# Mutating a minibinder against a Streptomyces RlpA-like protein

The target is a Streptomyces protein containing an RlpA-like double-psi beta-barrel domain. The binding site spans loops and strands of this domain and a helical stretch near the N-terminus.

Target sequence: MSRTSLASRVSRASRIPTAVLAGASTALALGTLGASVTSASAAPDTTARIQVAGQATWFNTGLGACGWYNNNSELVVAISPALYGTYPNPNNSPACGRRMAVSGPWGSVTVTVVDRCAGCATNDIDLSPTAFSRIGDLNAGRINVNWNWV

Starting binder, a 78-residue helical minibinder: QSAAQRARNRAIYDRLERIPKFYEGMSADQIKAQISEQELGRFVSYAEELLDNDPELFIRLYQKHREEFDALIEVAEQ

Computed backbone of the complex, before any changes:
């Protein structure tokens, strides 16, 4: 199995020279107008079980946005930027350490938020492989889930 | 390719498509300050898996978001 760099693979596939890819991003420091961040409301949940419908994928774990190292055997999840929020230090999200009960085709699992999933729509999640496999077939790639904060 | 593989490829495409939009307007240095190792690893893994299994689909996505992909790849290659 060849371990050619991602830049080289993209260059060959797109016919763009690798040197261009590696050095192209000298963005001028235009002052970024910060997007208005409307406050994320973490609804204080009562004991009522508000179920959120979404889709789950899975990913290999490591050092997440909460600043913790997690391995694939841990029951952990990455959540969307809309739910995670935006902080100068992403370790400071109040979502870090919160727990979710996730139900899928094969059952349910409780997982801990450790990361932000920039590729997730608001209610979609990215699960550790072990957590995903408790509730669905890893080969499905993406499964429908319902989840709630616990 | 199997139906399962096509479903996985589409799932990867849908996740990968959102990443450059989240980092839109950021330089590689700004992205590096915000992105976790796990998020960066996820981006690389998604990109490599899609390149392995459906390179034309990857290229269509890359062309839509070239500047953001280039910045993310620059961070990943550091």
């Amino acid at each position: 199995m060849s371990r050619t760099s991602l830049a080289s693979r993209v260059s060959r596939a797109s016919r763009i020279p690798t040197a261009v890819l590696a050095g192209a991003s000298t963005a001028l420091a235009l002052g970024t107008l910060g997007a208005s961040v409307t406050s994320a409301s973490a609804a204080p949940d009562t004991t009522a079980r508000i179920q959120v419908a979404g889709q789950a994928t899975w990913f290999n774990t490591g050092l997440g946005a909460c600043g913790w190292y997690n391995n694939n055997s841990e029951l952990v999840v990455a959540i969307s930027p809309a739910l995670y929020g935006t902080y100068p230090n992403p370790n400071n999200s109040p979502a870090c350490g919160r727990r979710m009960a996730v139900s899928g085709p094969w059952g349910s699992v409780t997982v801990t938020v450790v990361d932000r999933c920039a590729g997730c729509a608001t209610n979609d999640i990215d699960l550790s492989p072990t957590a995903f496999s408790r509730i669905g077939d890893l080969n499905a790639g993406r499964i429908n889930v319902n989840w709630n904060w616990v | 390719q199997s139906a399962a593989q096509r479903a996985r490829n589409r799932a990867i495409y849908d996740r990968l498509e959102r990443i450059p939009k989240f980092y839109e307007g950021m330089s590689a240095d700004q992205i590096k300050a915000q992105i976790s190792e796990q998020e960066l690893g996820r981006f690389v893994s998604y990109a490599e898996e899609l390149l392995d299994n459906d390179p034309e689909l990857f290229i269509r996505l890359y062309q839509k978001h070239r500047e953001e992909f280039d910045a993310l790849i620059e961070v990943a290659e550091q």

All structures and effects here come from computational prediction, and none has been confirmed by experiment. Every mutation is in the binder, and each mutant is made from and compared with the incumbent, the best design so far.

## 1. R8E + R18F + L51F

R8E + R18F + L51F ranks lower than the starting design, which remains the incumbent. Originally, binder R8 rests on target W58, R18 on target G119, C120 and A121, and L51 on target R9. The mutant has no reliable pose, so the cause cannot be located.

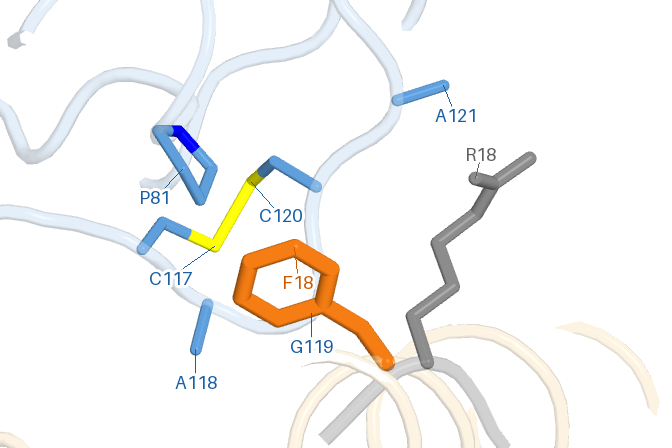
R18F overlaid on the incumbent's pose near target G119, C120 and A121, with the old side chain gray, the new one orange and target residues blue. These views use one predicted model apiece and draw its polar contacts as dashes; the description keeps to bonds found in a majority of the models.

## 2. R18T + R42Y + Y62D

R18T + R42Y + Y62D is expected to hurt binding and is dropped. Binder R42 forms salt bridges with target D115 and D126, which neutral tyrosine cannot do, while binder Y62 covers target V10, S14 and I16, an unpromising patch for aspartate. Either change, or shortening binder R18, could explain why no clear pose emerges.

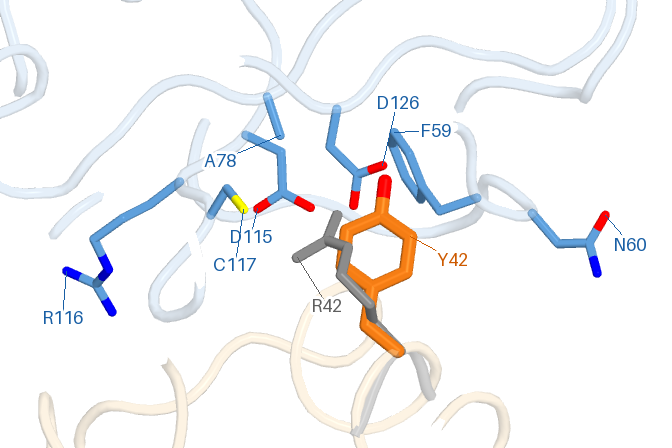
R42Y superimposed on the incumbent's pose, with target F59, D115 and D126.

## 3. R15S + I59T + E77D

R15S + I59T + E77D is predicted to strengthen binding and becomes the incumbent. In helix 1, serine gives up arginine's hydrogen bond to target T57 and salt bridge to target D124, which are evidently dispensable here. Binder T59 gains a hydrogen bond to the target A13 backbone, and binder D77 keeps the bonds to the target L6 and A7 backbone. No single mutation can be credited.

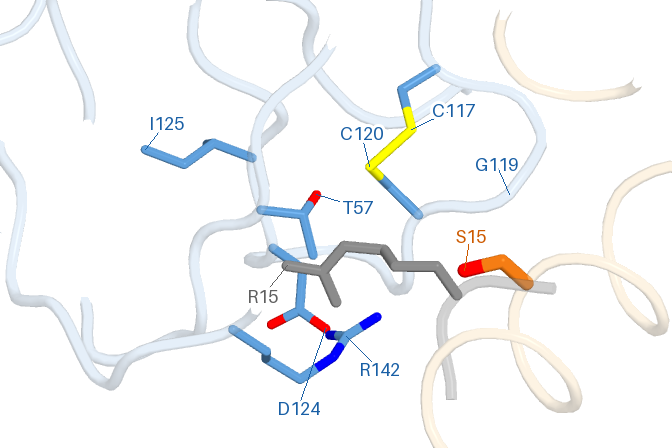
R15S with target T57, G119, D124 and R142.

## 4. P20M

P20M ranks far higher and is carried forward. Neither residue steadily touches the target. Elsewhere, binder L51 gains contact with target A13 and binder D77 loses its hydrogen bonds, which hardly explains the gain. Proline lacks a backbone NH, so replacing it may steady helix 1 beside the interface residues R18, I19 and F22.

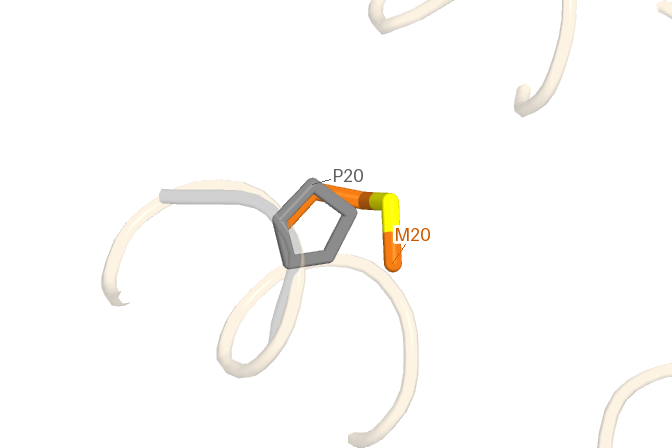
P20M with the old binder laid onto the new pose and no target residue near enough to draw.

## 5. R6A + I31V + L57I

R6A + I31V + L57I ranks about level with the incumbent, which stays. None of these positions holds a lasting target contact before or after. Binder R18 gains a hydrogen bond to the target G119 backbone, and binder L51 leaves target A13.

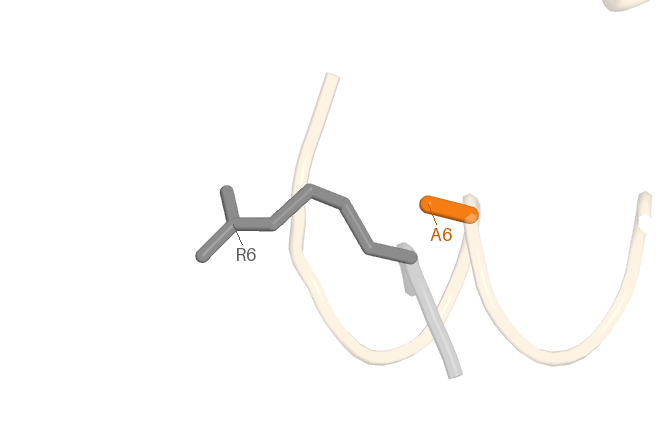
R6A, with no target residue close enough to show.

## 6. I19W + Q34F + E37F

I19W + Q34F + E37F is far less likely to bind, by the model, and is discarded without a dependable pose. Binder Q34 hydrogen-bonds to target R116 and the backbone of target Y87 and P88, and a phenylalanine side chain offers no such bonds. The larger rings may also crowd the spots where binder I19 meets target A118 and G119 and binder E37 meets target L63.

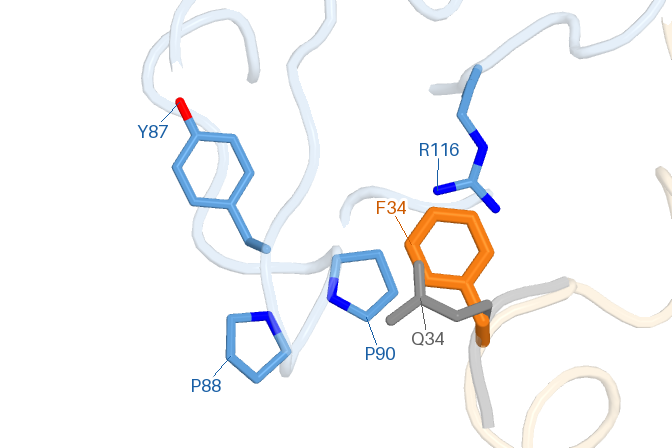
Q34F placed on the incumbent's pose beside target Y87, P88 and R116.

## 7. A11S

A11S is predicted to weaken binding sharply and is not kept. Binder A11 only grazes target R142, whereas serine hydrogen-bonds to it. Binder Q34 loses its bond to the target Y87 backbone, but these small changes do not explain so large a drop.

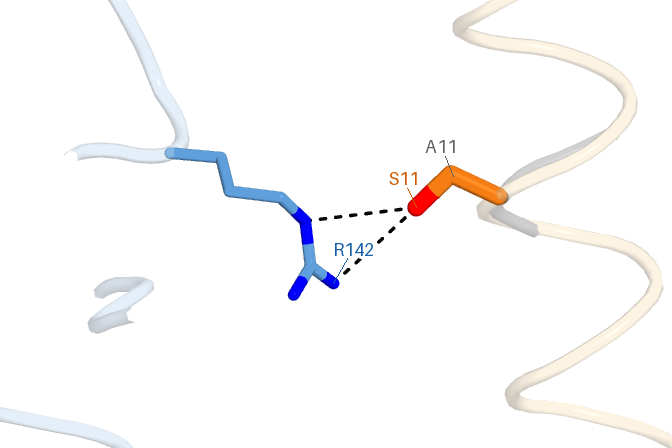
A11S next to target R142.

## 8. E37G

E37G is predicted to diminish binding, so the incumbent stands. At the start of helix 3, binder E37 lies against target L63 and pairs with its backbone; glycine hardly reaches it. Neighboring binder Q38 also loses contacts with target G62, L63 and D115. A flexible residue without a side chain probably loosens this whole segment.

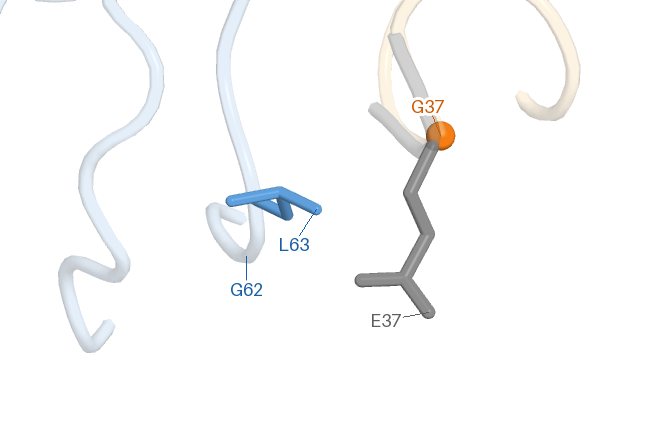
E37G with target G62 and L63.

## 9. I19L + F22Y + R66P

I19L + F22Y + R66P ranks far lower and is set aside. In the incumbent, binder I19 and F22 together cover target P81, R116, A118 and G119, while binder R66 only brushes target I16. Proline may distort helix 5, or the subtler changes may spoil the fit; the uncertain pose leaves this open.

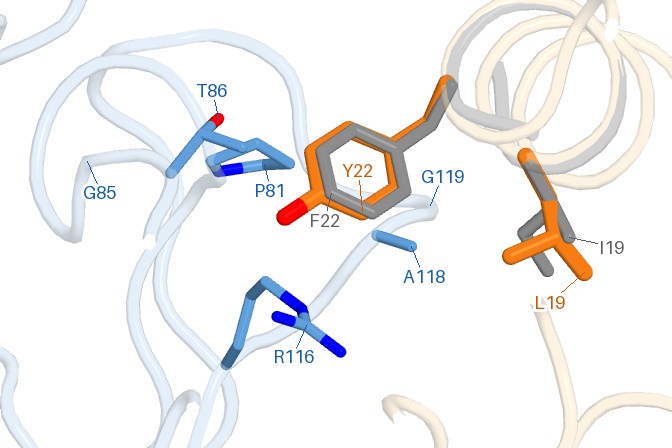
F22Y and I19L overlaid on the incumbent's pose near target P81, R116, A118 and G119.

## 10. F22P

F22P is expected to hurt binding severely and is rejected. No trustworthy pose remains. Proline removes the aromatic ring lying on target P81, R116 and A118 and may also disturb helix 1, and the two effects cannot be separated.

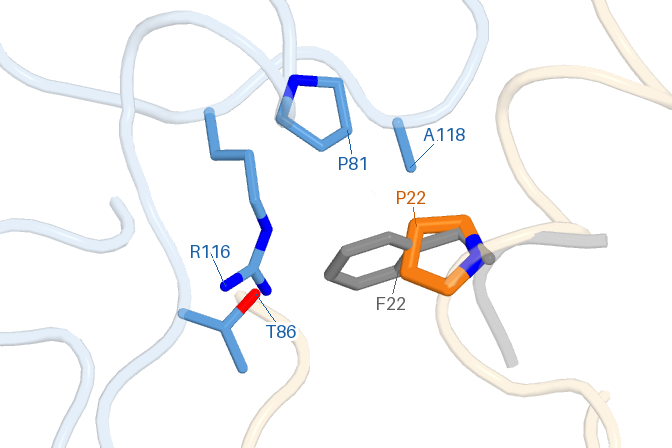
F22P mapped onto the incumbent's pose, with target P81, R116 and A118.

## 11. A11S + Y13R + Q63N

A11S + Y13R + Q63N is more likely to bind, by the model, and takes over as incumbent. Binder S11 again hydrogen-bonds to target R142, while binder positions 13 and 63 make no lasting contact. Binder R18 gains a bond to the target G119 backbone, and binder R42 packs against target D126. Since A11S alone fares badly, the gain appears to depend on one or both accompanying mutations, perhaps acting within the binder.

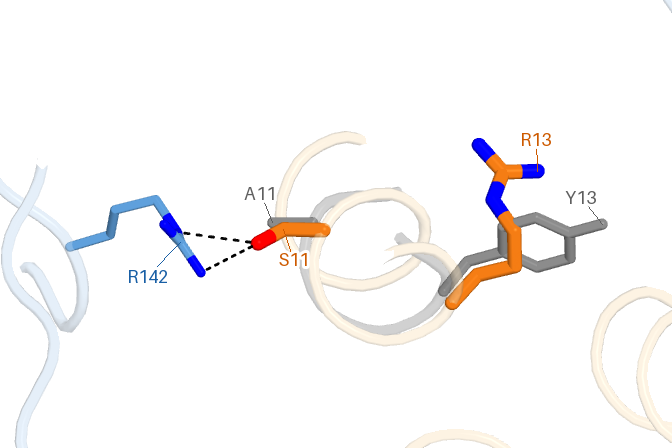
A11S and Y13R, with target R142.

## 12. A33G + R42I + E56T

A33G + R42I + E56T is predicted to weaken binding greatly and is not retained. Binder A33 and E56 make only glancing contacts, but binder R42 engages target F59, D115, R116 and D126. Placing uncharged isoleucine against the two aspartates is the likeliest cause, though it is not tested alone and the mutant's pose is unresolved.

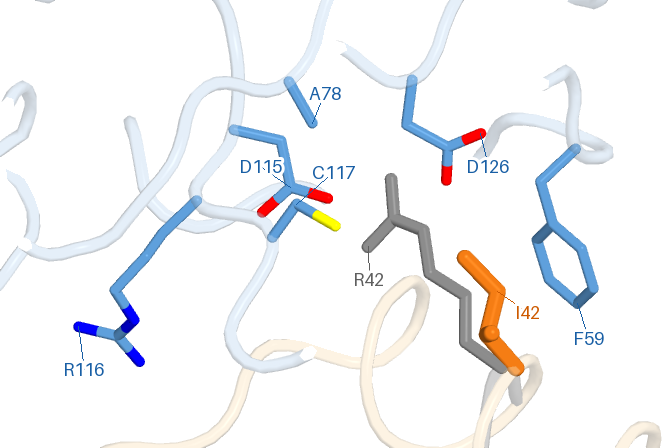
R42I superimposed on the incumbent's pose near target F59, D115 and D126.

## 13. S11N + F58Y + R60K

S11N + F58Y + R60K ranks much lower, leaving the incumbent in place. Asparagine is bulkier than the serine bonded to target R142, and tyrosine adds a hydroxyl where binder F58 meets nonpolar target V10. Binder R60 has no steady target partner. Without a credible pose, the cause stays unknown.

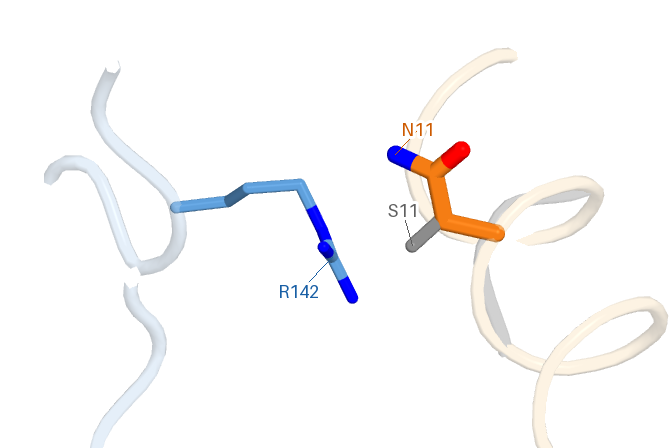
S11N placed on the incumbent's pose beside target R142.

## 14. F22Y + L51D + A76H

F22Y + L51D + A76H is less likely to bind, by the model, and is dropped. Binder Y22 keeps phenylalanine's partners, so tyrosine can fit there, and binder H76 makes no lasting contact. Binder D51 trades packing on target R9 for salt bridges to target R9 and R12, while binder F58 leaves target V10. The new charge pairs may not repay the lost nonpolar contact.

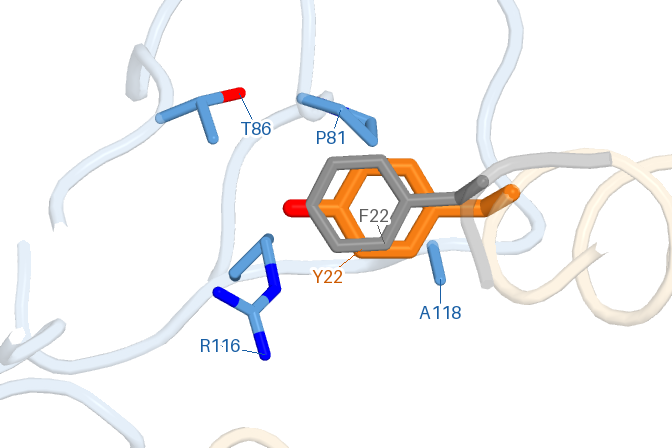
F22Y against target P81, R116 and A118.

## 15. Q38R + G41M + N63Q

Q38R + G41M + N63Q is predicted to boost binding and becomes the incumbent. Binder R38 keeps the backbone pairing with target L63 and forms salt bridges with target D115 and D126. Binder R42 releases target D115 and the R116 backbone but holds D126. Binder M41 packs against target F59, which glycine scarcely reached, and the restored binder Q63 only skims the target. Added positive charge and nonpolar packing both plausibly contribute.

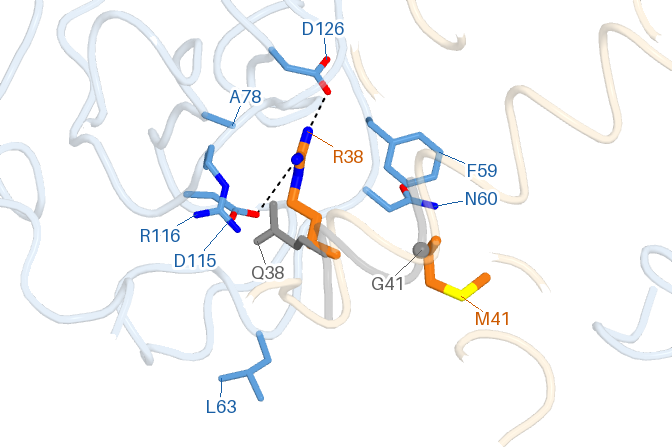
Q38R and G41M with target F59, L63, D115 and D126.

## 16. S15P + S36R + T59S

S15P + S36R + T59S is expected to hurt binding badly and is discarded. The pose shifts. Binder P15, a likely strain on helix 1, lacks serine's hydrogen bond to the target G119 backbone. Binder R36 bonds to target N91 instead of D115, and binder S59 loses threonine's contact with target I16. Any of these could contribute.

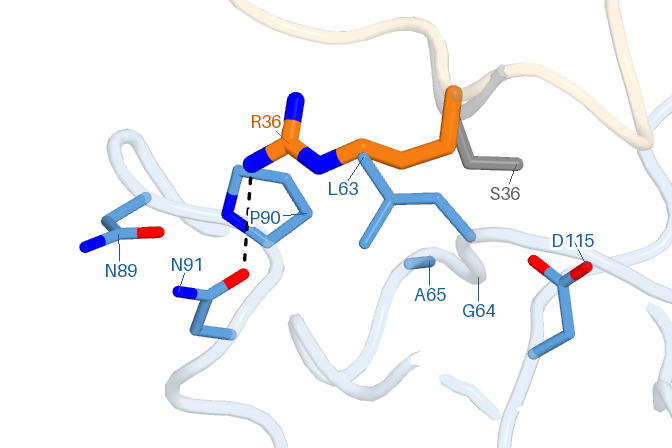
S36R near target L63, G64, N91 and D115.

## 17. D77E

D77E leaves predicted binding essentially unchanged, and the incumbent is retained. Binder D77 lightly touches target R3, T4 and A7. The longer glutamate settles against target A7, to no evident benefit.

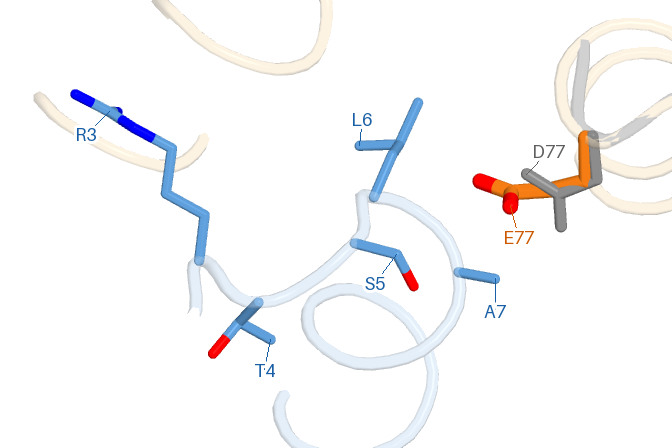
D77E beside target R3, T4 and A7.

## The final design and what the predictions favor

The best design is mutant 15, which carries A11S + Y13R + R15S + P20M + Q38R + G41M + I59T + E77D. It ranks far higher than the start and has a confidently predicted interface.

Final sequence: QSAAQRARNRSIRDSLERIMKFYEGMSADQIKAQISERELMRFVSYAEELLDNDPELFTRLYQKHREEFDALIEVADQ

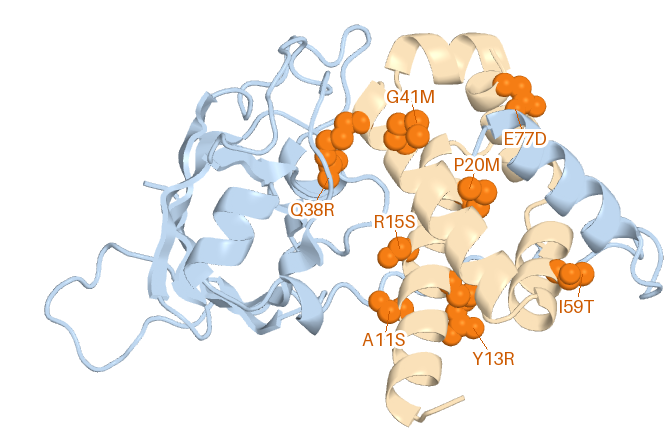
The final complex, with the target pale blue, the binder pale orange and side chains that differ from the start as orange spheres.

The predictions favor arginines at binder positions 38 and 42, facing target D115 and D126, with methionine at 41 against target F59. Binder E37 packs against target L63, and small polar S36 and longer Q34 supply hydrogen bonds to the neighboring target loops. Along binder helix 1, I19 and an aromatic ring at 22 cover the surface around target A118, R18 lies along target G119 to A121, and serine suffices at 15. Nonpolar binder V44, A47, L51, F58 and I73, together with Y62, meet the target's N-terminal helix. Many of these preferences rest on contacts and combined mutations.

The clearest single gain comes from replacing proline at binder position 20, outside the interface. The predictions disfavor proline at 22 and glycine at 37, and every mutant that adds a proline or replaces binder R42 ranks lower. New hydrogen bonds or salt bridges are no guarantee of a higher rank: serine at 11 is favored only alongside other mutations, and the mutant with aspartate at 51 ranks lower despite its new charge pairs.